# Designing a nanobody against an Oscillibacter ACT domain

The target is an ACT domain-containing protein from Oscillibacter sp.

Target sequence: MVQPFNNMRSGRIITFYSLLKDKPGVLSTVLSLFAASGANILTINQSIPTNGCAAVTISAETSDMTVALDEMVERIISEREIIKFEILAG

Starting nanobody, numbered sequentially along the chain: QVQLVESVGGLVQPGDSLRLSCAASGPTSSSTIIAWFRQVPGKEREFVSHILRSGTAHYADSVEGRFTISRDSAKRTVYLQMNTLAPEDTAAYYCAAYRLRRFDPDDPDGYESWGQGTLVTVSS

In silico complex, binder last:
């Protein structure tokens, strides 16, 4: 009756860590790059800014991305306000 | 993996300029970022500059405005133009490479390959 759909349907969920300068528009730019790459954002968790920086953890469904994962990452880290960016548990 | 070879450094006077190069060979991917670090004996290596495939560059505060990093993709070479050199710039200069999936430019442990280092001496 029930097919084991989890691995076939859910695709690949990847968690990303970033450290951003605490300035207006920085997070929205990062999220826009995820969207433009076809990554479907599932969760966003942002810390309270410390020393002018904020840590942001993003989980996204990546199975239907229109660009390679490394291409998306390079687009993101090209933004001067990104201090660190890492793929967690991929 | 990727191999990195720095150009020969040199002995220069304060106010002089010097250009270093870092030639990359071996398997290279679009995931590789080339950075420059420097190290004064007895101190930790400190970040100097890096350049992304897009051409976007970042600099340490201590060198911004004086140093310029650039890349010639056809030659697989990254350059560091060092202007207005001061005795405080005396150090061993290293180029290093890392993968995009762990972008932390200030962390030397995040780099997978290092050049042999080249000494730049600015006389006092």

All structures and binding outcomes here come from computational prediction, not from measurement.

## CDR3 and the target's strand

Round 1. Which way does predicted affinity move with the binder's CDR3 mutations R101Y, D104E and P105K?

Result: Sharply upward. R101 forms a salt bridge with target D70 and packs against target I87. Y101 trades the bridge for a hydrogen bond, keeps the backbone bond to I87, and spreads over target L69, D70 and V73. E104 still rests on target K84, without the salt bridge of D104.

P105 only grazes target I83, whereas K105 bonds to it backbone to backbone. Proline lacks a backbone NH, so removing it plausibly extends the pairing with the target's strand. No mutation can take sole credit, and all three carry forward into the parent, the best design so far.

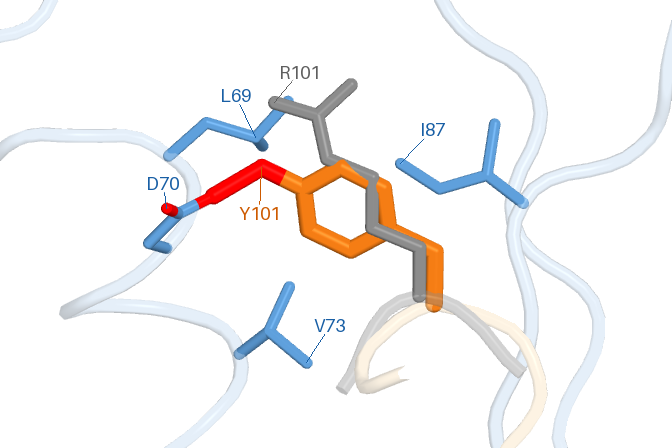
R101Y beside target L69, D70, V73 and I87, with the old side chain gray, the new one orange and the target's residues blue. Here and below, any dashes link polar atoms that lie close in one sampled model; the text counts only contacts that most of the models share.

Round 2. With L52F and R53E in CDR2, plus R102Y and F103N in CDR3, is binding predicted to be better or worse than the parent's?

Result: Much worse, with no reliable placement on the target. In the parent, L52 lies against target E74 and I77, R53 forms salt bridges with target D70 and E74, and R102 hardly makes contact. F103 packs against target I77, K84 and F85. Bringing an acid to an acidic helix and replacing an aromatic ring with a polar group could both be costly.

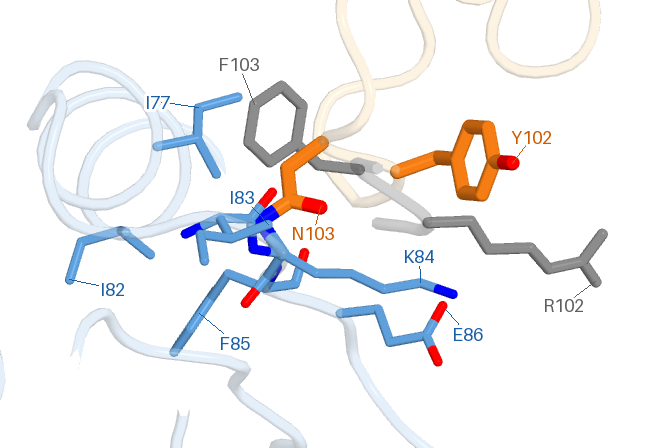
F103N and R102Y with target I77 and I82 through E86.

Round 3. Does the binder gain or lose predicted affinity with F103V alone?

Result: It loses a great deal, and no convincing pose remains. F103 bridges the target's helix at I77 and its strand at K84 and F85, while bonding to the backbone of F85. Valine is also hydrophobic, but is probably too short to fill that space.

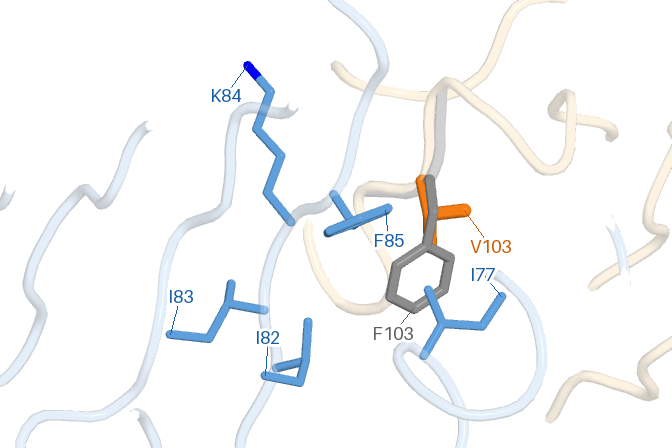
F103V with target I77 and I82 through F85.

Round 4. Suppose CDR3 carries F103D, E104Y and K105F. Is the nanobody expected to become a poorer binder?

Result: Yes, far poorer, and its position becomes uncertain. In the parent these residues run along target I83, K84 and F85. Putting a charge in place of the F103 ring is the likeliest cause, though the other mutations may contribute.

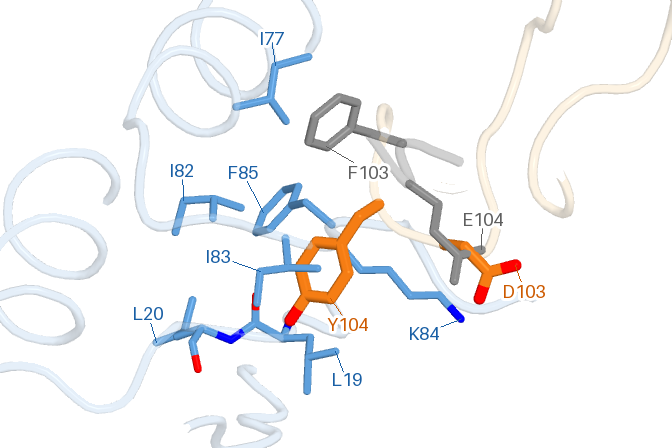
F103D and E104Y, laid onto the parent's pose, with target L19, L20, I77 and I82 through F85.

Round 5. In which direction do R53V, S54H, Y101R and F103V move computed affinity?

Result: Steeply downward, leaving no trustworthy pose. The mutations remove the salt bridges of R53, the hydroxyl with which S54 bonds to target E74, and the ring of Y101. F103V is already very damaging alone, so this round says little about the rest.

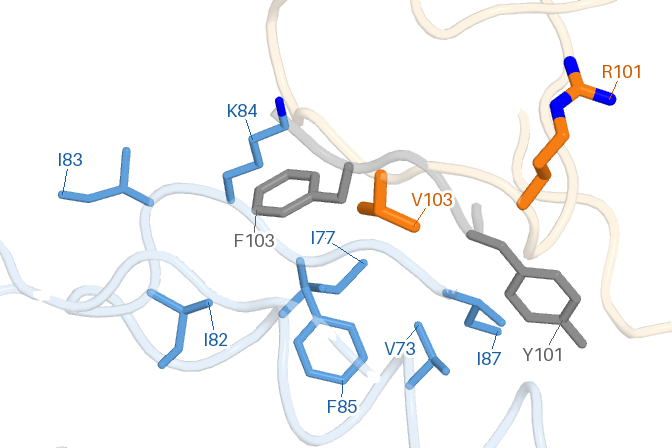
Y101R and F103V with target V73, I77, I82 through F85 and I87.

Round 6. Is the variant with R102Y and F103W predicted to bind better or worse than the parent?

Result: Far worse, and it cannot be placed with confidence. R102 only brushes target F85 and E86, so suspicion falls on position 103. Tryptophan keeps the aromatic character but may be too bulky between helix and strand. R102Y is not tested separately.

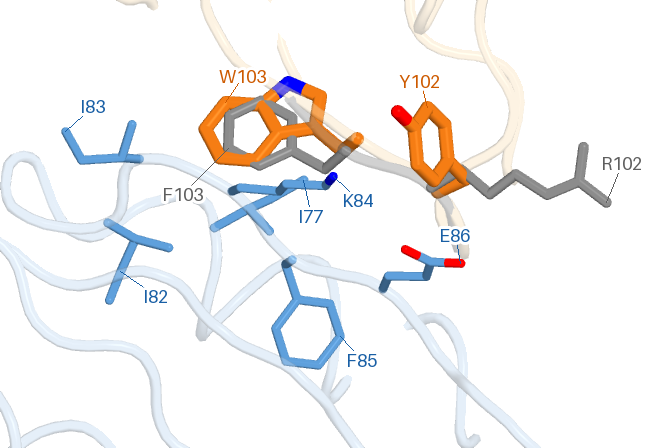
F103W and R102Y with target I77 and I82 through E86.

## CDR3 and the target's helix

Round 7. Does L100I gain or lose affinity in the prediction?

Result: It gains. L100 packs against target D70, V73 and E74, while I100 keeps D70 and V73 and exchanges E74 for I77. Isoleucine branches closer to the backbone, which may fit the hydrophobic face of the helix better. The mutation joins the parent.

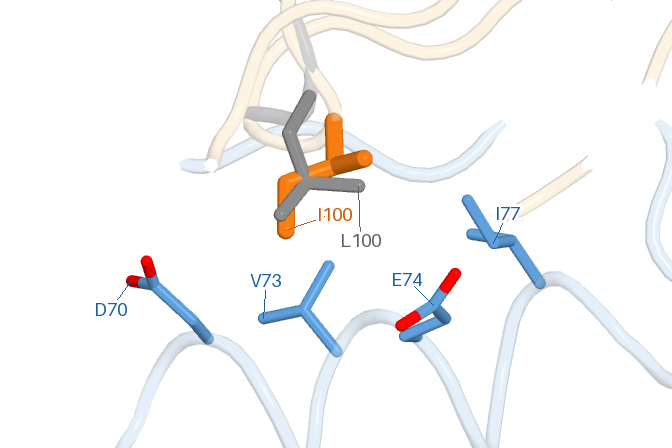
L100I with target D70, V73, E74 and I77.

Round 8. Suppose Y101D is present. Does modelled binding become poorer?

Result: Yes, poorer. D101 keeps the backbone bond and packing with target I87, but loses the tyrosine's contacts with target L69, D70 and V73. A short acid probably covers this largely hydrophobic patch badly, and D70 may repel it.

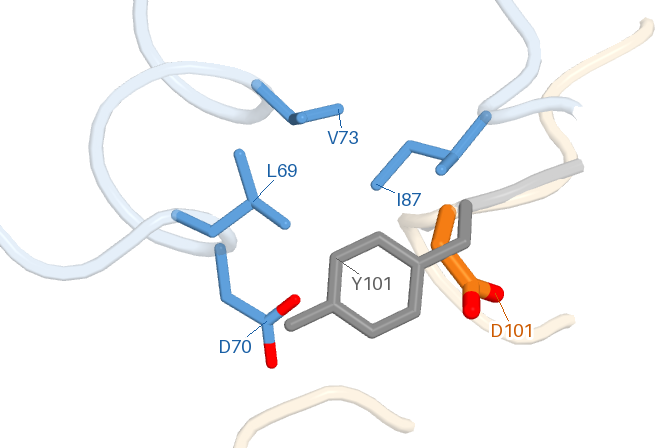
Y101D with target L69, D70, V73 and I87.

Round 9. Where does predicted affinity go with Y98K in CDR3?

Result: A long way down. Y98 just grazes target I77, and K98 makes no lasting contact. Binder R102 and F103 lose packing against target E86 and I82, respectively, but the contacts do not readily explain so large a drop. Lysine may disturb the shape of the loop.

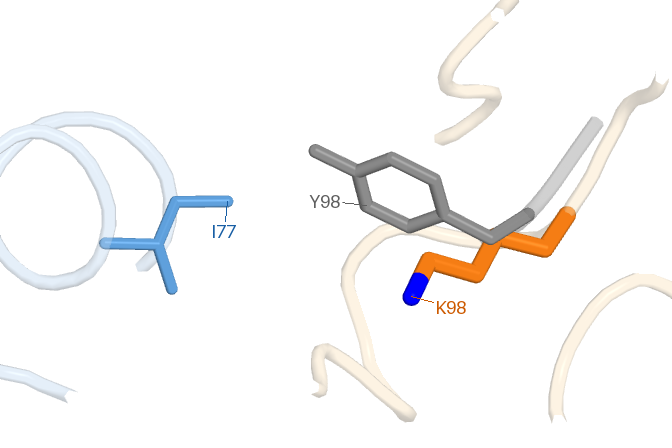
Y98K with target I77.

Round 10. Is binding expected to be better or worse than the parent's with Y98L and Y101L?

Result: Better, and both mutations carry forward. L101 retains the tyrosine's packing against target L69, D70, V73 and I87, along with the backbone bond, so this patch does not seem to need a ring. Elsewhere, binder S31 and S54 regain hydrogen bonds to target D70 and E74.

Like K98, L98 has no steady contact with the target, and the same packing at R102 and F103 disappears. Those losses are therefore unlikely to explain round 9. Position 98 may simply prefer a nonpolar side chain.

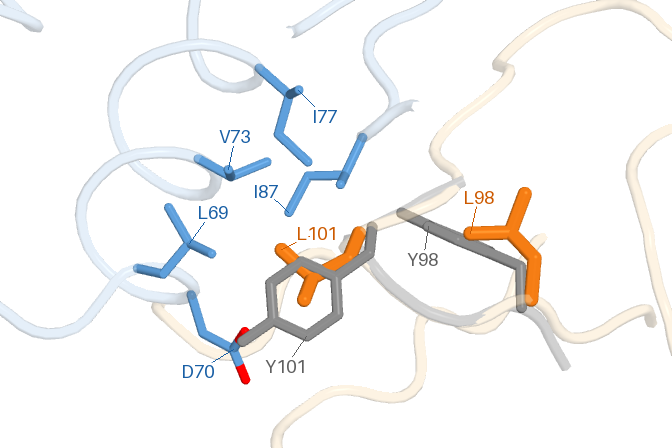
Y101L and Y98L with target L69, D70, V73, I77 and I87.

## CDR1, CDR2 and the rim of the interface

Round 11. Does the binder gain or lose computed affinity with S31L in CDR1, plus E104F and D107N in CDR3?

Result: It loses affinity. L31 touches target D70 but cannot make the serine's hydrogen bond. F104 still packs against target K84 but gives up the salt bridge that E104 makes in this parent. Position 107 has no steady contact before or after. Either lost polar interaction could account for the decline.

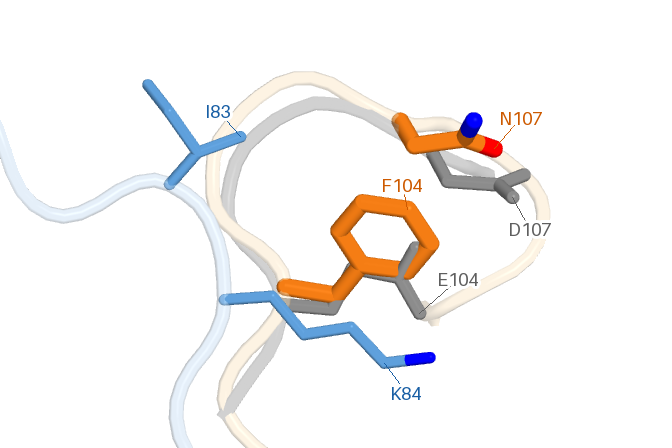
E104F and D107N with target I83 and K84.

Round 12. Suppose S31L is the only mutation. Is the nanobody predicted to be a poorer binder?

Result: Yes, much poorer. The hydrogen bond to target D70 again gives way to simple packing, and binder L101 loses its hold on target L69, V73 and I87. A bulky nonpolar group beside D70 may push CDR3 out of place. It is unclear why the previous round's combination suffers less.

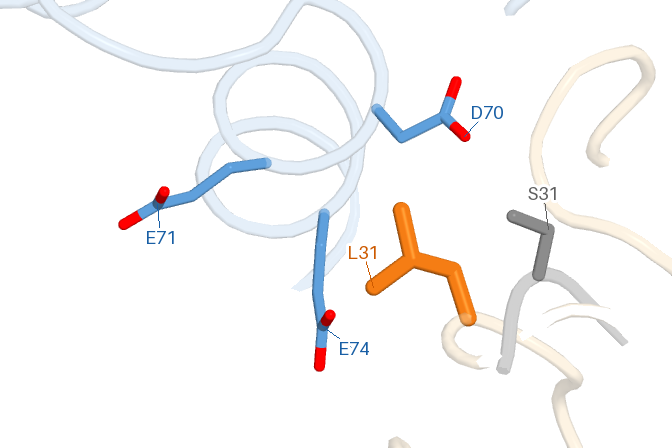
S31L with target D70, E71 and E74.

Round 13. Which way does modelled affinity move with L52Y, S54R and H58E in CDR2, plus K105V?

Result: Far downward, with no dependable pose. In the parent, L52 packs against target E74, I77 and S78, and S54 bonds to E74. H58 touches target S78 and R80, and K105 bonds to the backbone of target R80 and I83. Larger residues at 52 and 54 may crowd the helix, but the causes cannot be separated.

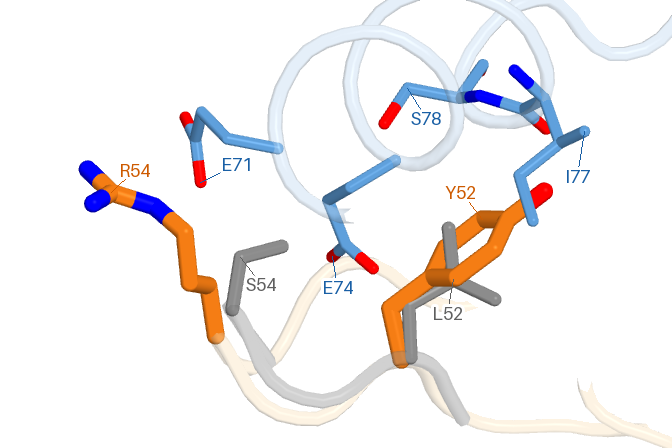
L52Y and S54R, laid onto the parent's pose, with target E71, E74, I77 and S78.

Round 14. Do R53N, H58Q, E104H and G110Y make predicted binding better or worse than the parent's?

Result: Better, and all four carry forward. N53 trades the arginine's salt bridge with target E71 for a backbone hydrogen bond with target E74. Q58 keeps the histidine's packing against target R80 and its bond to the backbone of S78, and also reaches the backbone of I77.

H104 packs against target K84 without a salt bridge. Y110, in CDR3, both packs against K84 and hydrogen-bonds to it, where glycine had no steady contact. The added hydrogen bonds and packing plausibly outweigh the lost salt bridges, though no single mutation can be credited.

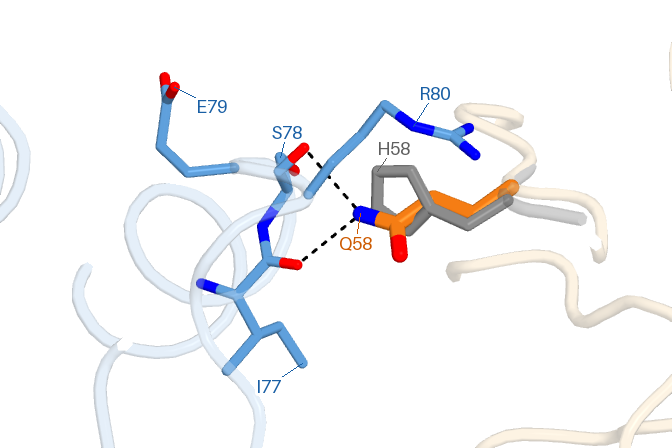
H58Q with target I77, S78, E79 and R80.

Round 15. Does S54K gain or lose expected affinity?

Result: Neither; it is about unchanged, and the parent keeps S54. Lysine retains the backbone bond with target E74, replaces the serine's side-chain bond with packing, and adds a salt bridge to target E71. It also sits near the positively charged target R75, which may cancel the benefit.

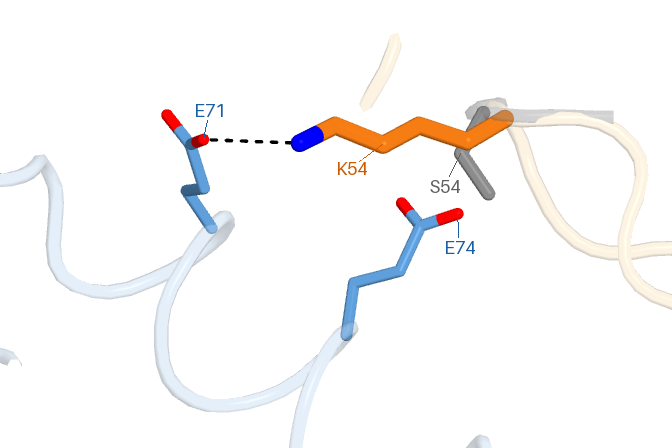
S54K with target E71 and E74.

## Across helix and strand

Round 16. Suppose the binder carries S31R, I100V, F103L and Y110F. Is poorer binding predicted?

Result: Yes, far poorer, with no credible pose. The mutations remove the hydroxyls with which S31 and Y110 bond to target D70 and K84, and shrink both hydrophobic residues that meet target I77. Losing the F103 ring fits the earlier results, but leucine is not tested there alone.

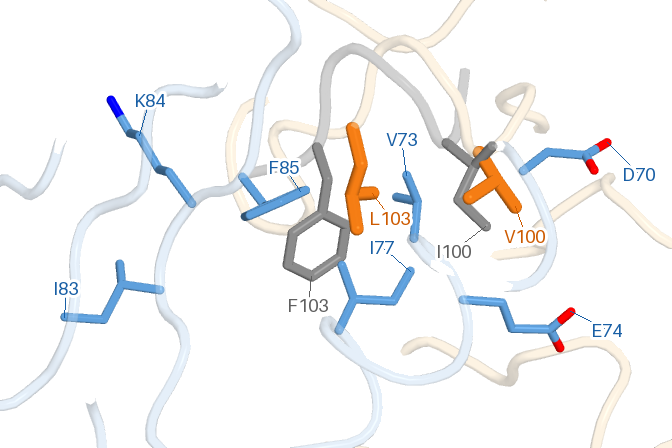
F103L and I100V with target D70, V73, E74, I77 and I83 through F85.

Round 17. In which direction do Q58L and L101W shift predicted affinity?

Result: Downward. L58 still touches target R80 but cannot bond to the backbone of I77 and S78. W101 keeps the leucine's contacts and adds target D70, while binder S31 and S54 lose hydrogen bonds to target D70 and E74. The lost bonds probably outweigh the extra packing.

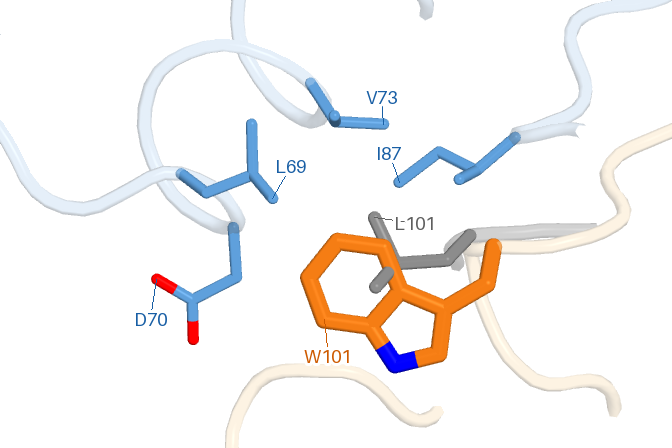
L101W with target L69, D70, V73 and I87.

Round 18. With N53D and K105L, is computed binding better or worse than the parent's?

Result: Much worse, and no pose is well supported. D53 would bring a negative charge near target E74. Leucine could in principle keep the backbone pairing with target I83, but not the lysine's bond to the backbone of target R80. Either change could be responsible.

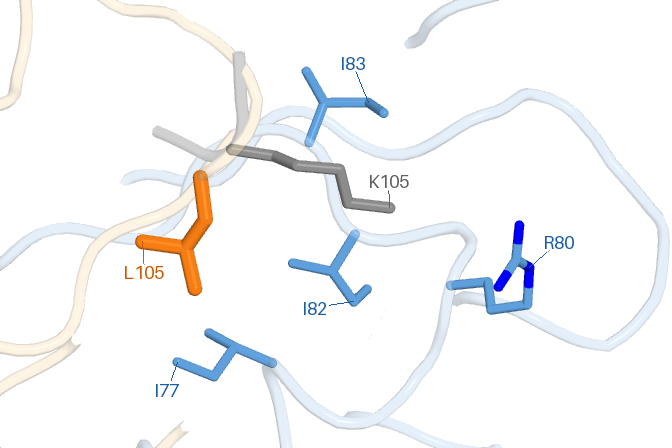
K105L, laid onto the parent's pose, with target I77, R80, I82 and I83.

## The resulting complex

The best design comes from round 14. It is predicted to bind far better than the starting nanobody, with a confidently modelled interface. Relative to the start, it carries R53N, H58Q, Y98L, L100I, R101L, D104H, P105K and G110Y.

Final sequence: QVQLVESVGGLVQPGDSLRLSCAASGPTSSSTIIAWFRQVPGKEREFVSHILNSGTAQYADSVEGRFTISRDSAKRTVYLQMNTLAPEDTAAYYCAALRILRFHKDDPDYYESWGQGTLVTVSS

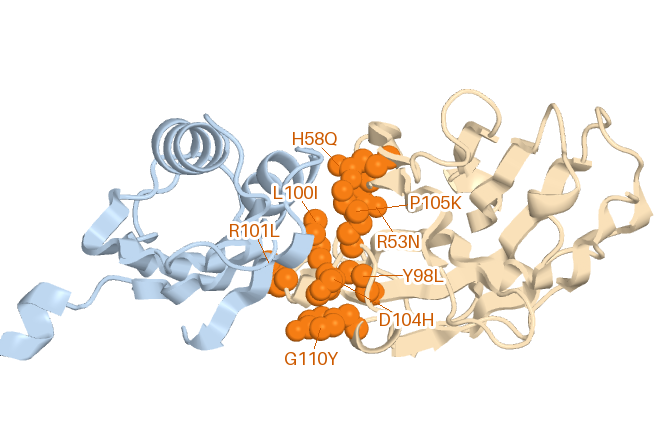
The whole final complex, with the target pale blue, the binder pale orange and the side chains that differ from the start as orange spheres.

## What this target wants

The predictions favor a CDR3 that pairs with the target's strand while covering the neighboring helix. Binder positions 101, 103 and 105 bond to the backbone of target I87, F85 and I83. Phenylalanine at 103 appears central, since every variant that replaces it loses its pose, although only valine is tested alone. Isoleucine suits position 100, against target I77, and leucine or tyrosine suits 101, over target L69, V73 and I87.

Around this core, the predictions favor hydrogen-bonding side chains: serine at 31 for target D70, glutamine at 58 and lysine at 105 for the target's backbone from I77 to R80, and tyrosine at 110 for target K84. Apart from position 31, that evidence comes from combined mutations. Framework residues D61 and E64 add salt bridges to target R80, while position 54 accepts either serine or lysine.

The predictions argue against replacing F103, and against leucine at 31, lysine at 98 and aspartate at 101. Less certainly, they disfavor acids at 53, aromatic rings at 52, and proline or hydrophobic residues at 105.